# Designing a minibinder against a Rhodococcus HNH protein

The starting design is an 85-residue helical minibinder that rests mainly its third and fourth helices against the target, an HNH endonuclease signature motif containing protein from Rhodococcus.

Starting design: QPYENYDEETVEIVEEMYEKYEEEEYDEEFSRLVEEAWERLSESSPYQREKYDYLREQYENGELSLEEVAEDLYYMFENNYYYAQ

Target sequence: GVPLDCGKEARTATVPQRRALAVRDGGCAFPGCGTPSGWCDAHHIVHWGDGGPTDLDNLVLLCGHHHRTMHHTEWRVEIGADRKTVFYPPMSIDPYQQPIGGNSPPTAA

Predicted structure:
């Protein structure tokens, strides 16, 4: 650990990672939101402090509002096998917790 | 640009603010740390000035509490912080 800290894996998403997130998510990934990507930041699905890696399979773009939602409610998010985000509502909203596809730009041909 | 090189004092202030936030210690020292972190981060991040201006507007309009501001400041900080190695 140095002022350079520690020599550990970078916590912050790199510029290429942020660009890839913008392509994948198009903006805030939370269903129905769509806040533009320039107003969003990368959210770790598994918290970095809990060992969550800084890579595209553990990052999702969220605006400040939905970042707080994910932190303070029982909403969950995953990256599916097709590399698209999937959100699970708390049981208080949907007792069956049926998955909801996250926002993404239309798939290019 | 998404990356900023914050000076060590700014990093210390932001980290101390967030430690109090996580411990839910919202005393006068917490308020001081939030205000100072806010000022330092906005001055250090000219490419993101609009985001900091919007955060200020939300706070002044009563849409965010001071602890929510702290959470948002830290979210923005961790996304723009670059550790030199």
């Amino acid at each position: 650990g140095v002022p350079l800290d520690c020599g550990k894996e970078a916590r912050t998403a790199t510029v290429p990672q942020r660009r890839a997130l913008a392509v994948r998510d198009g903006g805030c990934a939370f269903p129905g939101c769509g806040t533009p990507s320039g107003w969003c930041d990368a959210h770790h699905i598994v918290h970095w402090g809990d060992g969550g890696p800084t890579d595209l399979d553990n990052l999702v773009l969220l605006c400040g509002h939905h970042h707080r939602t994910m932190h303070h409610t029982e909403w969950r998010v995953e990256i599916g096998a097709d590399r698209k985000t999937v959100f699970y509502p708390p049981m208080s909203i949907d007792p069956y917790q049926q998955p909801i596809g996250g926002n993404s730009p239309p798939t290019a041909a | 640009q998404p990356y900023e090189n914050y000076d060590e004092e700014t990093v210390e202030i932001v980290e101390e603010m967030y430690e109090k936030y996580e411990e839910e210690e919202y005393d006068e020292e917490f308020s001081r740390l939030v205000e100072e972190a806010w000022e330092r981060l906005s001055e250090s991040s000219p490419y993101q000035r609009e985001k900091y201006d919007y955060l200020r507007e939300q706070y002044e309009n009563g849409e965010l509490s001071l602890e929510e501001v702290a959470e948002d400041l830290y979210y923005m900080f961790e996304n723009n912080y670059y550790y030199a190695q």

Helix 4 supplies most of the interface. Its E68, E71 and D72 face the target helix bearing R68 and H72, its Y75 and N79 lie against the target strand around D41 and A42, and its E78 pairs with target R11. From helix 3, E50, K51 and Y54 gather around target W39. All structures and binding effects described here come from computation, and none is measured.

Each design is compared with the parent sequence, meaning the best one up to that point.

## The central strand and its neighbouring loop

Do N79D and Y83L together weaken binding? Yes, they are predicted to weaken it greatly. In the parent sequence, N79 on helix 4 hydrogen bonds to target R18 and the backbone of A42 while resting against D41, and Y83 in the binder's tail has no steady partner. The new design cannot be placed reliably on the target. An aspartate may repel D41, and it lacks asparagine's hydrogen bond donor, but the two substitutions are not tested separately.

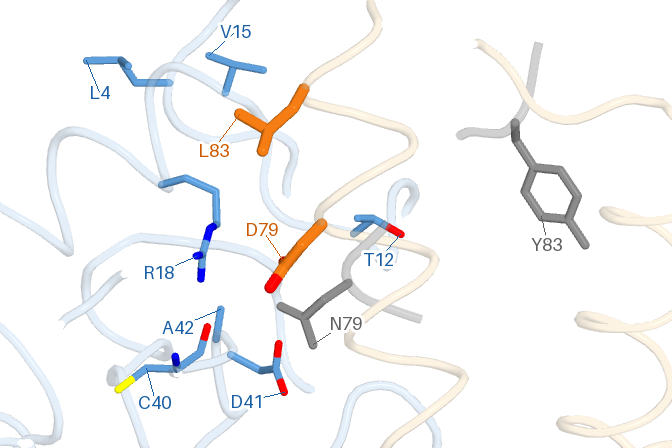
N79D and Y83L near target R18, D41 and A42, with old side chains in gray, new ones in orange and target residues in blue. The close-ups each come from a single predicted structure, whose polar contacts are dashed; the text counts only contacts that most of the models share.

Does E50Y with Y82Q improve binding, or is it a liability? It improves predicted binding, and both substitutions are carried forward. On helix 3, E50 only leans on target W39, whereas Y50 keeps that contact and adds a hydrogen bond to the backbone of target G38. Tail position 82 has no lasting contact in either form. Binder Y74 and Y83 also engage target R11, while binder Y3 loses its bond to the V15 backbone. The tyrosine's longer reach may help, though the credit could be shared.

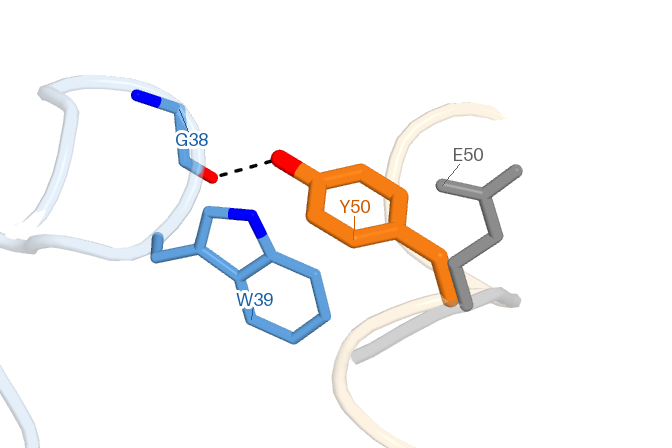
E50Y beside target G38 and W39.

Does the Y75A design gain or lose affinity for the target? It is predicted to lose a great deal. Y75, midway along helix 4, hydrogen bonds to the backbones of target D41 and L62 and nestles against D41, A42, H43 and H67. Alanine has neither the ring nor the hydroxyl, and no convincing complex forms, which suggests that this tyrosine is an anchor.

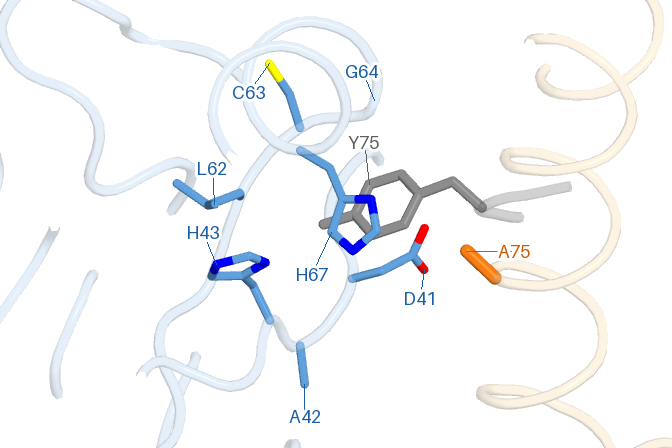
Y75A among target D41, A42, H43, L62 and H67.

## The binder's tail and helix 3

If A84P is introduced, is binding predicted to drop? No, it is predicted to rise sharply, and P84 joins the parent sequence. Neither residue at this tail position holds on to the target. Elsewhere, binder Y75 gains contact with target G64, binder Y74 loses its bond to R11, and binder K51 comes near the like charge of target R18. Proline may stiffen the tail, but the contacts do not explain so large a gain.

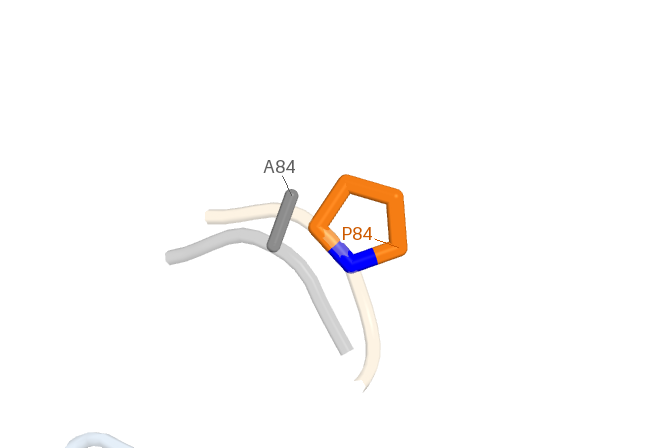
A84P, with no target residue near enough to be drawn.

Do Q48L and K51R weaken binding? No, they strengthen it in the prediction, and both helix 3 substitutions are kept. Position 48 makes no steady contact before or after. R51 retains lysine's contact with target W39 and salt bridge to D41, adds a hydrogen bond to the W39 backbone, and avoids the close approach to target R18. Arginine's broad charged tip plausibly serves the acid and the backbone at once, although L48 may contribute too. Binder Q1 gains a backbone hydrogen bond to R18 as N79 loses its bond there, and binder Y3 switches its hydrogen bond from the backbone of target T12 to that of A13.

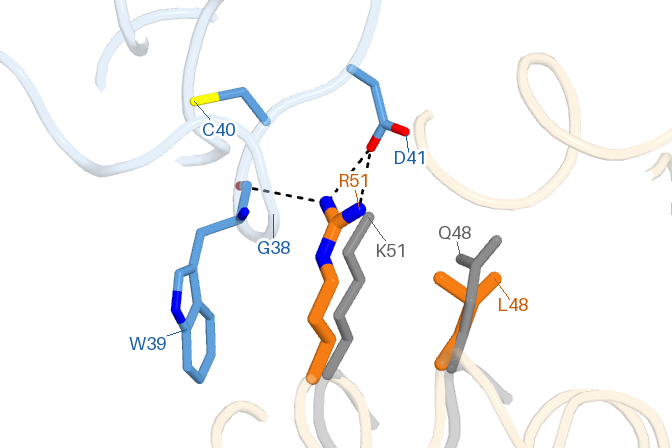
K51R and Q48L, shown with target G38, W39, C40 and D41.

## The acidic patch facing target R68

Is D72Y an improvement or a liability? It is a severe liability for predicted binding. D72 on helix 4 lies against target R68 and forms a salt bridge with it. With tyrosine there, the binder finds no dependable position, probably because the charge pairing is gone and a bulky ring must fit where a short side chain sits.

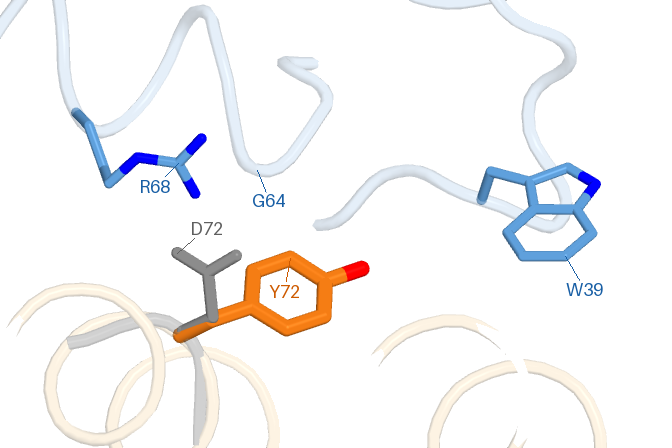
D72Y laid onto the parent's pose, near target W39, G64 and R68.

Does the E68Y design gain or lose affinity? Its computed affinity falls steeply. Binder E68, a helical turn from D72, rests against target R68 without a salt bridge, yet the tyrosine design has no well-defined bound arrangement. A flexible, negatively charged side chain seems to suit the surroundings of this arginine better than a large ring.

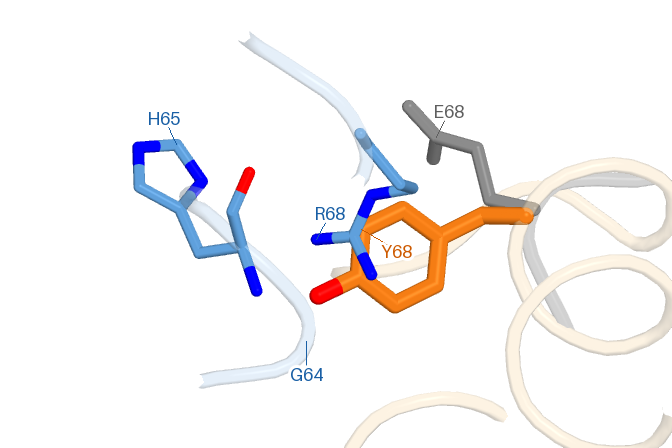
E68Y laid onto the parent's pose, near target G64, H65 and R68.

## The chain ends and the charged contacts

Suppose R51N and P84E are made together. Is binding predicted to drop? Yes, by a wide margin, and the binder's placement becomes uncertain. Asparagine is neutral and probably too short to replace R51 against target W39 and D41. The tail also gives up P84, which helps earlier without any steady target contact, so either substitution could be responsible.

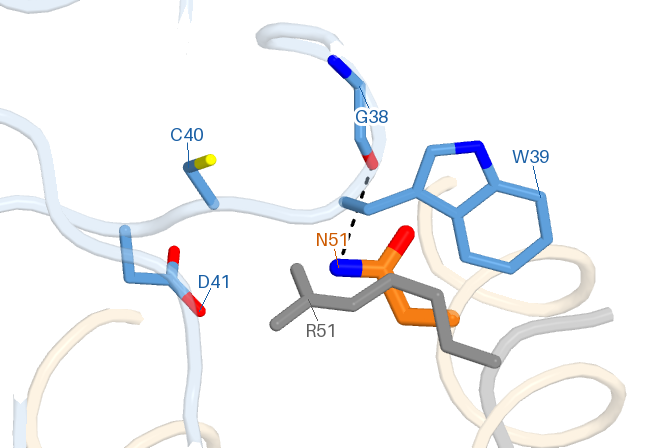
R51N beside target G38, W39, C40 and D41.

Does Q1R weaken binding? Yes, modelled binding is much weaker. The binder's first residue has a backbone hydrogen bond to target R18 as glutamine, but no stable contact as arginine. The binder shifts, its Y83 leaves target R11, and its R51 comes close to R18. Extra positive charge may be unwelcome near that target arginine.

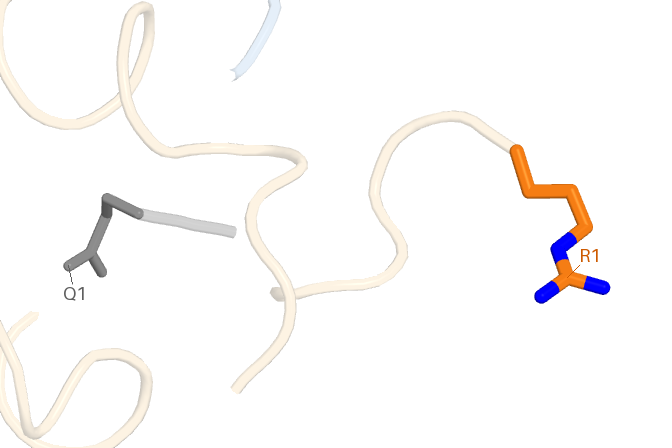
Q1R with the old binder laid onto the new pose and no target residue close enough to draw.

Does R51M with E71W help binding or harm it? The pair is predicted to harm it badly. In the parent sequence, R51 holds target W39 and D41, while E71 on helix 4 fits against target H67, R68 and H72 and hydrogen bonds to H72. No reliable complex emerges with both replaced. Methionine cannot form the salt bridge to D41, and tryptophan may crowd the target helix, but their shares of the loss are unknown.

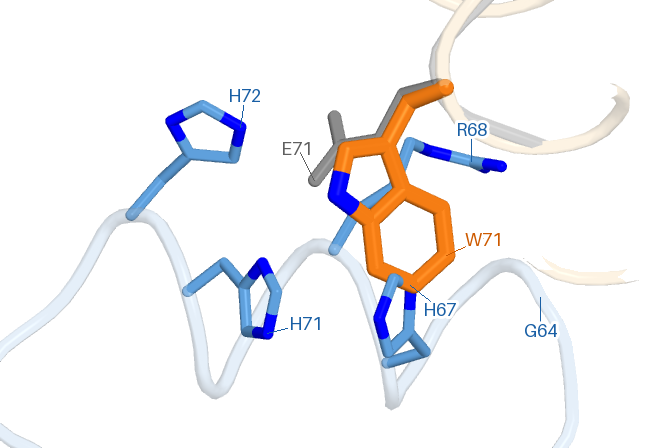
E71W laid onto the parent's pose, among target H67, R68, H71 and H72.

Does the E68D design gain or lose affinity? It is predicted to lose affinity. The shorter acid on helix 4 still touches target R68, while binder Q1 loses its backbone hydrogen bond to target R18. Since the charge is preserved, length or aspartate's poorer fit in helices may matter, although the local contacts do not settle this.

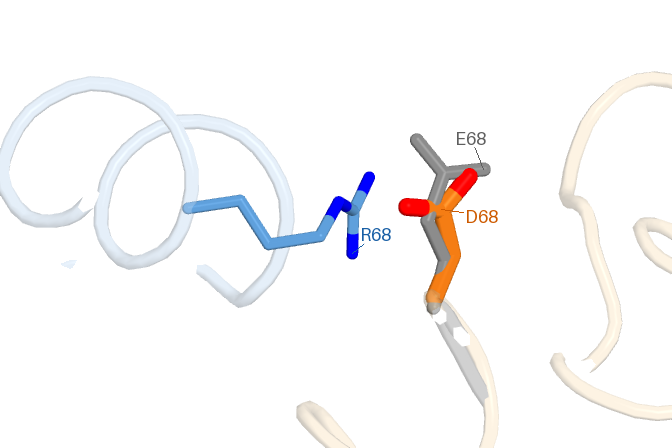
E68D beside target R68.

## Helix 4 along the target's R11 loop and central strand

With E78Y and Y83W in place, is binding expected to drop? Yes, it is expected to drop a long way. At position 78 on helix 4, tyrosine keeps the backbone hydrogen bond to target T12 but forfeits the salt bridge to R11. In the tail, W83 hydrogen bonds to T12 in place of Y83's contact with R11. Binder N79 also lets go of target A42, while N80 gains a bond to target D41. Releasing R11 at both positions is a plausible cost.

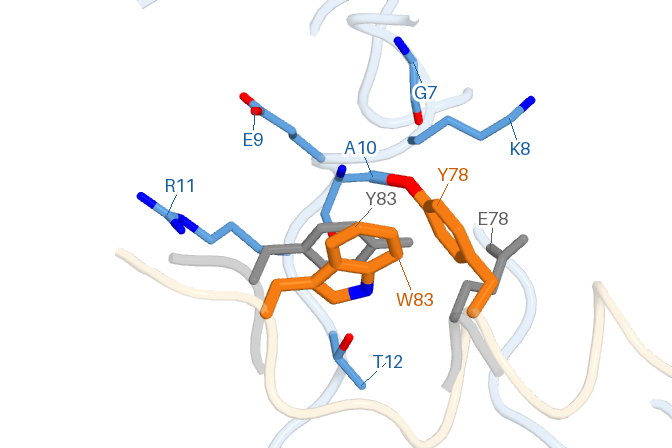
E78Y and Y83W along the target stretch from G7 to T12, including R11.

Do Y75F and E78H weaken binding? Yes, the predicted loss is large. F75 still sits against target D41, H43 and H67, but without a hydroxyl it cannot bond to the D41 and L62 backbones. H78 touches and hydrogen bonds to target R11 and keeps the backbone bond to T12, yet the salt bridge is gone. Together, these helix 4 substitutions suggest that filling the space is not enough when the polar chemistry changes.

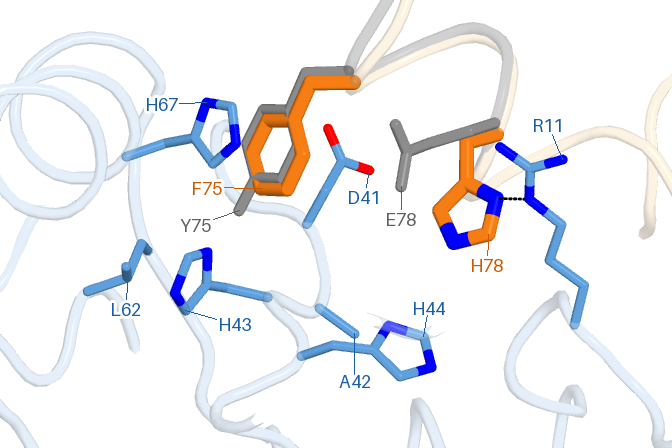
Y75F and E78H with target R11, D41, H43, L62 and H67.

Are Y74E and Y75N an improvement or a liability? They are a major liability for computed binding. On helix 4, Y74 only grazes target R11, and E74 has no steady partner. N75 hydrogen bonds to target D41 and H67 but lacks tyrosine's backbone bonds and most of its packing. Binder N79 and Y83 also lose their packing against target A42 and R11, respectively, as N80 gains a bond to D41. The missing ring at 75 is a likely cause, though E74 may add to it.

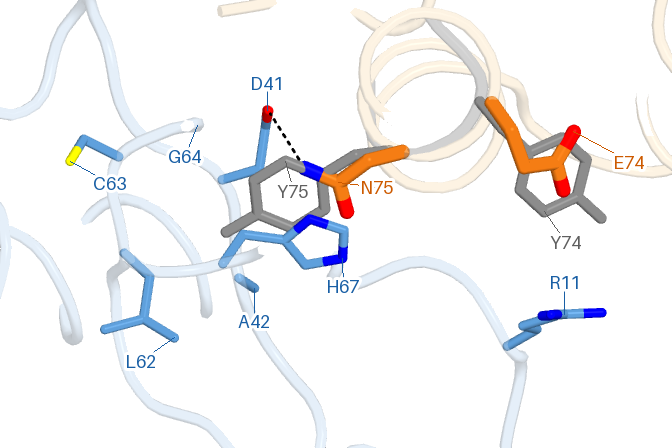
Y75N and Y74E with target R11, D41, L62 and H67.

Does the design with Y50E and Y75Q gain or lose affinity? It loses heavily in predicted affinity. Returning helix 3's position 50 to glutamate keeps the contact with target W39 but gives up G38. Q75 touches and hydrogen bonds to target D41 and H67, yet misses H43, G64 and the backbone bonds that tyrosine makes. Binder Y21 also loses its bond to target H72. A longer amide appears to be no replacement for the ring either, although both sites may contribute.

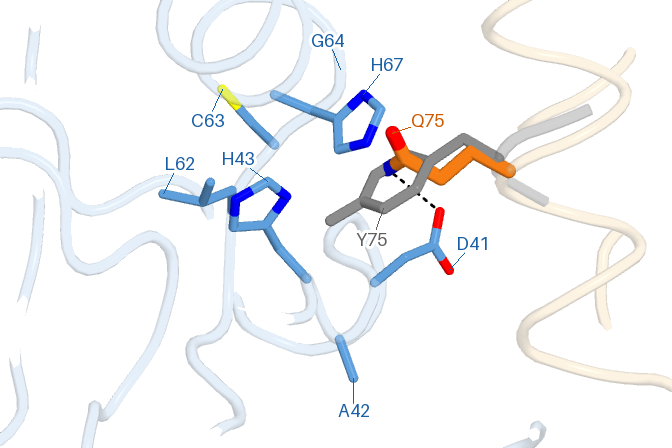
Y75Q among target D41, H43, L62, G64 and H67.

## The flanks of the interface

If P2A and R51G are introduced, is binding predicted to drop? Yes, drastically. P2, near the binder's N-terminus, only brushes target R18, whereas R51 ties helix 3 to target W39 and D41. The design has no trustworthy bound position. Glycine removes that side chain and may loosen the helix, making R51G the likelier cause, though it is not tested alone.

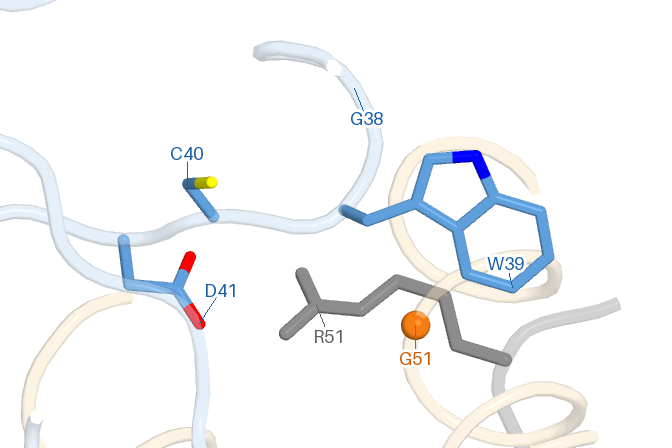
R51G beside target G38, W39, C40 and D41.

Do L64F and E68D weaken binding? Yes, predicted binding is far weaker. Position 64, in the loop before helix 4, just skims target R68 as either residue. D68 stays against R68 and even forms a salt bridge, while binder E78 and N80 gain contacts with target R11 and D41, respectively. These contacts do not account for the loss. Because E68D alone costs less, L64F appears to add a penalty in this pairing.

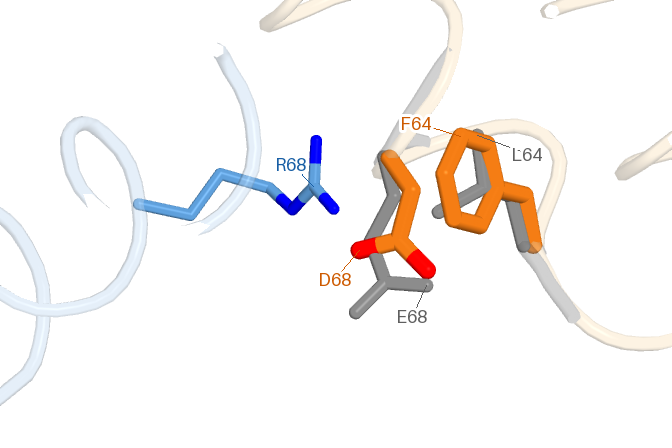
E68D and L64F near target R68.

## The whole interface

The best design carries Q48L, E50Y, K51R, Y82Q and A84P. It is predicted to bind far better than the starting design, and its interface is modelled with confidence.

Final sequence: QPYENYDEETVEIVEEMYEKYEEEEYDEEFSRLVEEAWERLSESSPYLRYRYDYLREQYENGELSLEEVAEDLYYMFENNYQYPQ

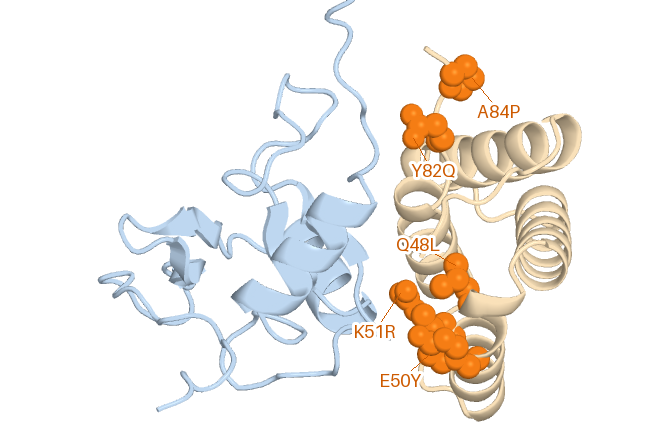
The final complex, with the target in pale blue, the binder in pale orange and side chains that differ from the start as orange spheres.

What does this target want from a binder? The predictions favor a tyrosine at binder position 75, with its ring against target H43 and H67 and its hydroxyl within reach of the D41 and L62 backbones. Nearby, they favor the neutral amide N79 against target D41 and A42. Acids flank this centre: binder E68, E71 and D72 face target R68 and its neighbouring histidines, and E78 pairs with target R11. On helix 3, the favored set is Y50, R51 and Y54 around target W39, combining aromatic contact, backbone hydrogen bonds and a salt bridge to D41. Proline is favored at tail position 84, despite having no steady target contact.

The predictions disfavor tyrosine at 68 or 72, a shorter acid at 68, alanine at 75 and arginine at 1, each tested alone. With less certainty, paired substitutions also argue against swapping Y75 for phenylalanine or an amide, removing the charge at 51, 71 or 78, placing phenylalanine at 64, or putting an acid at 79 beside target D41.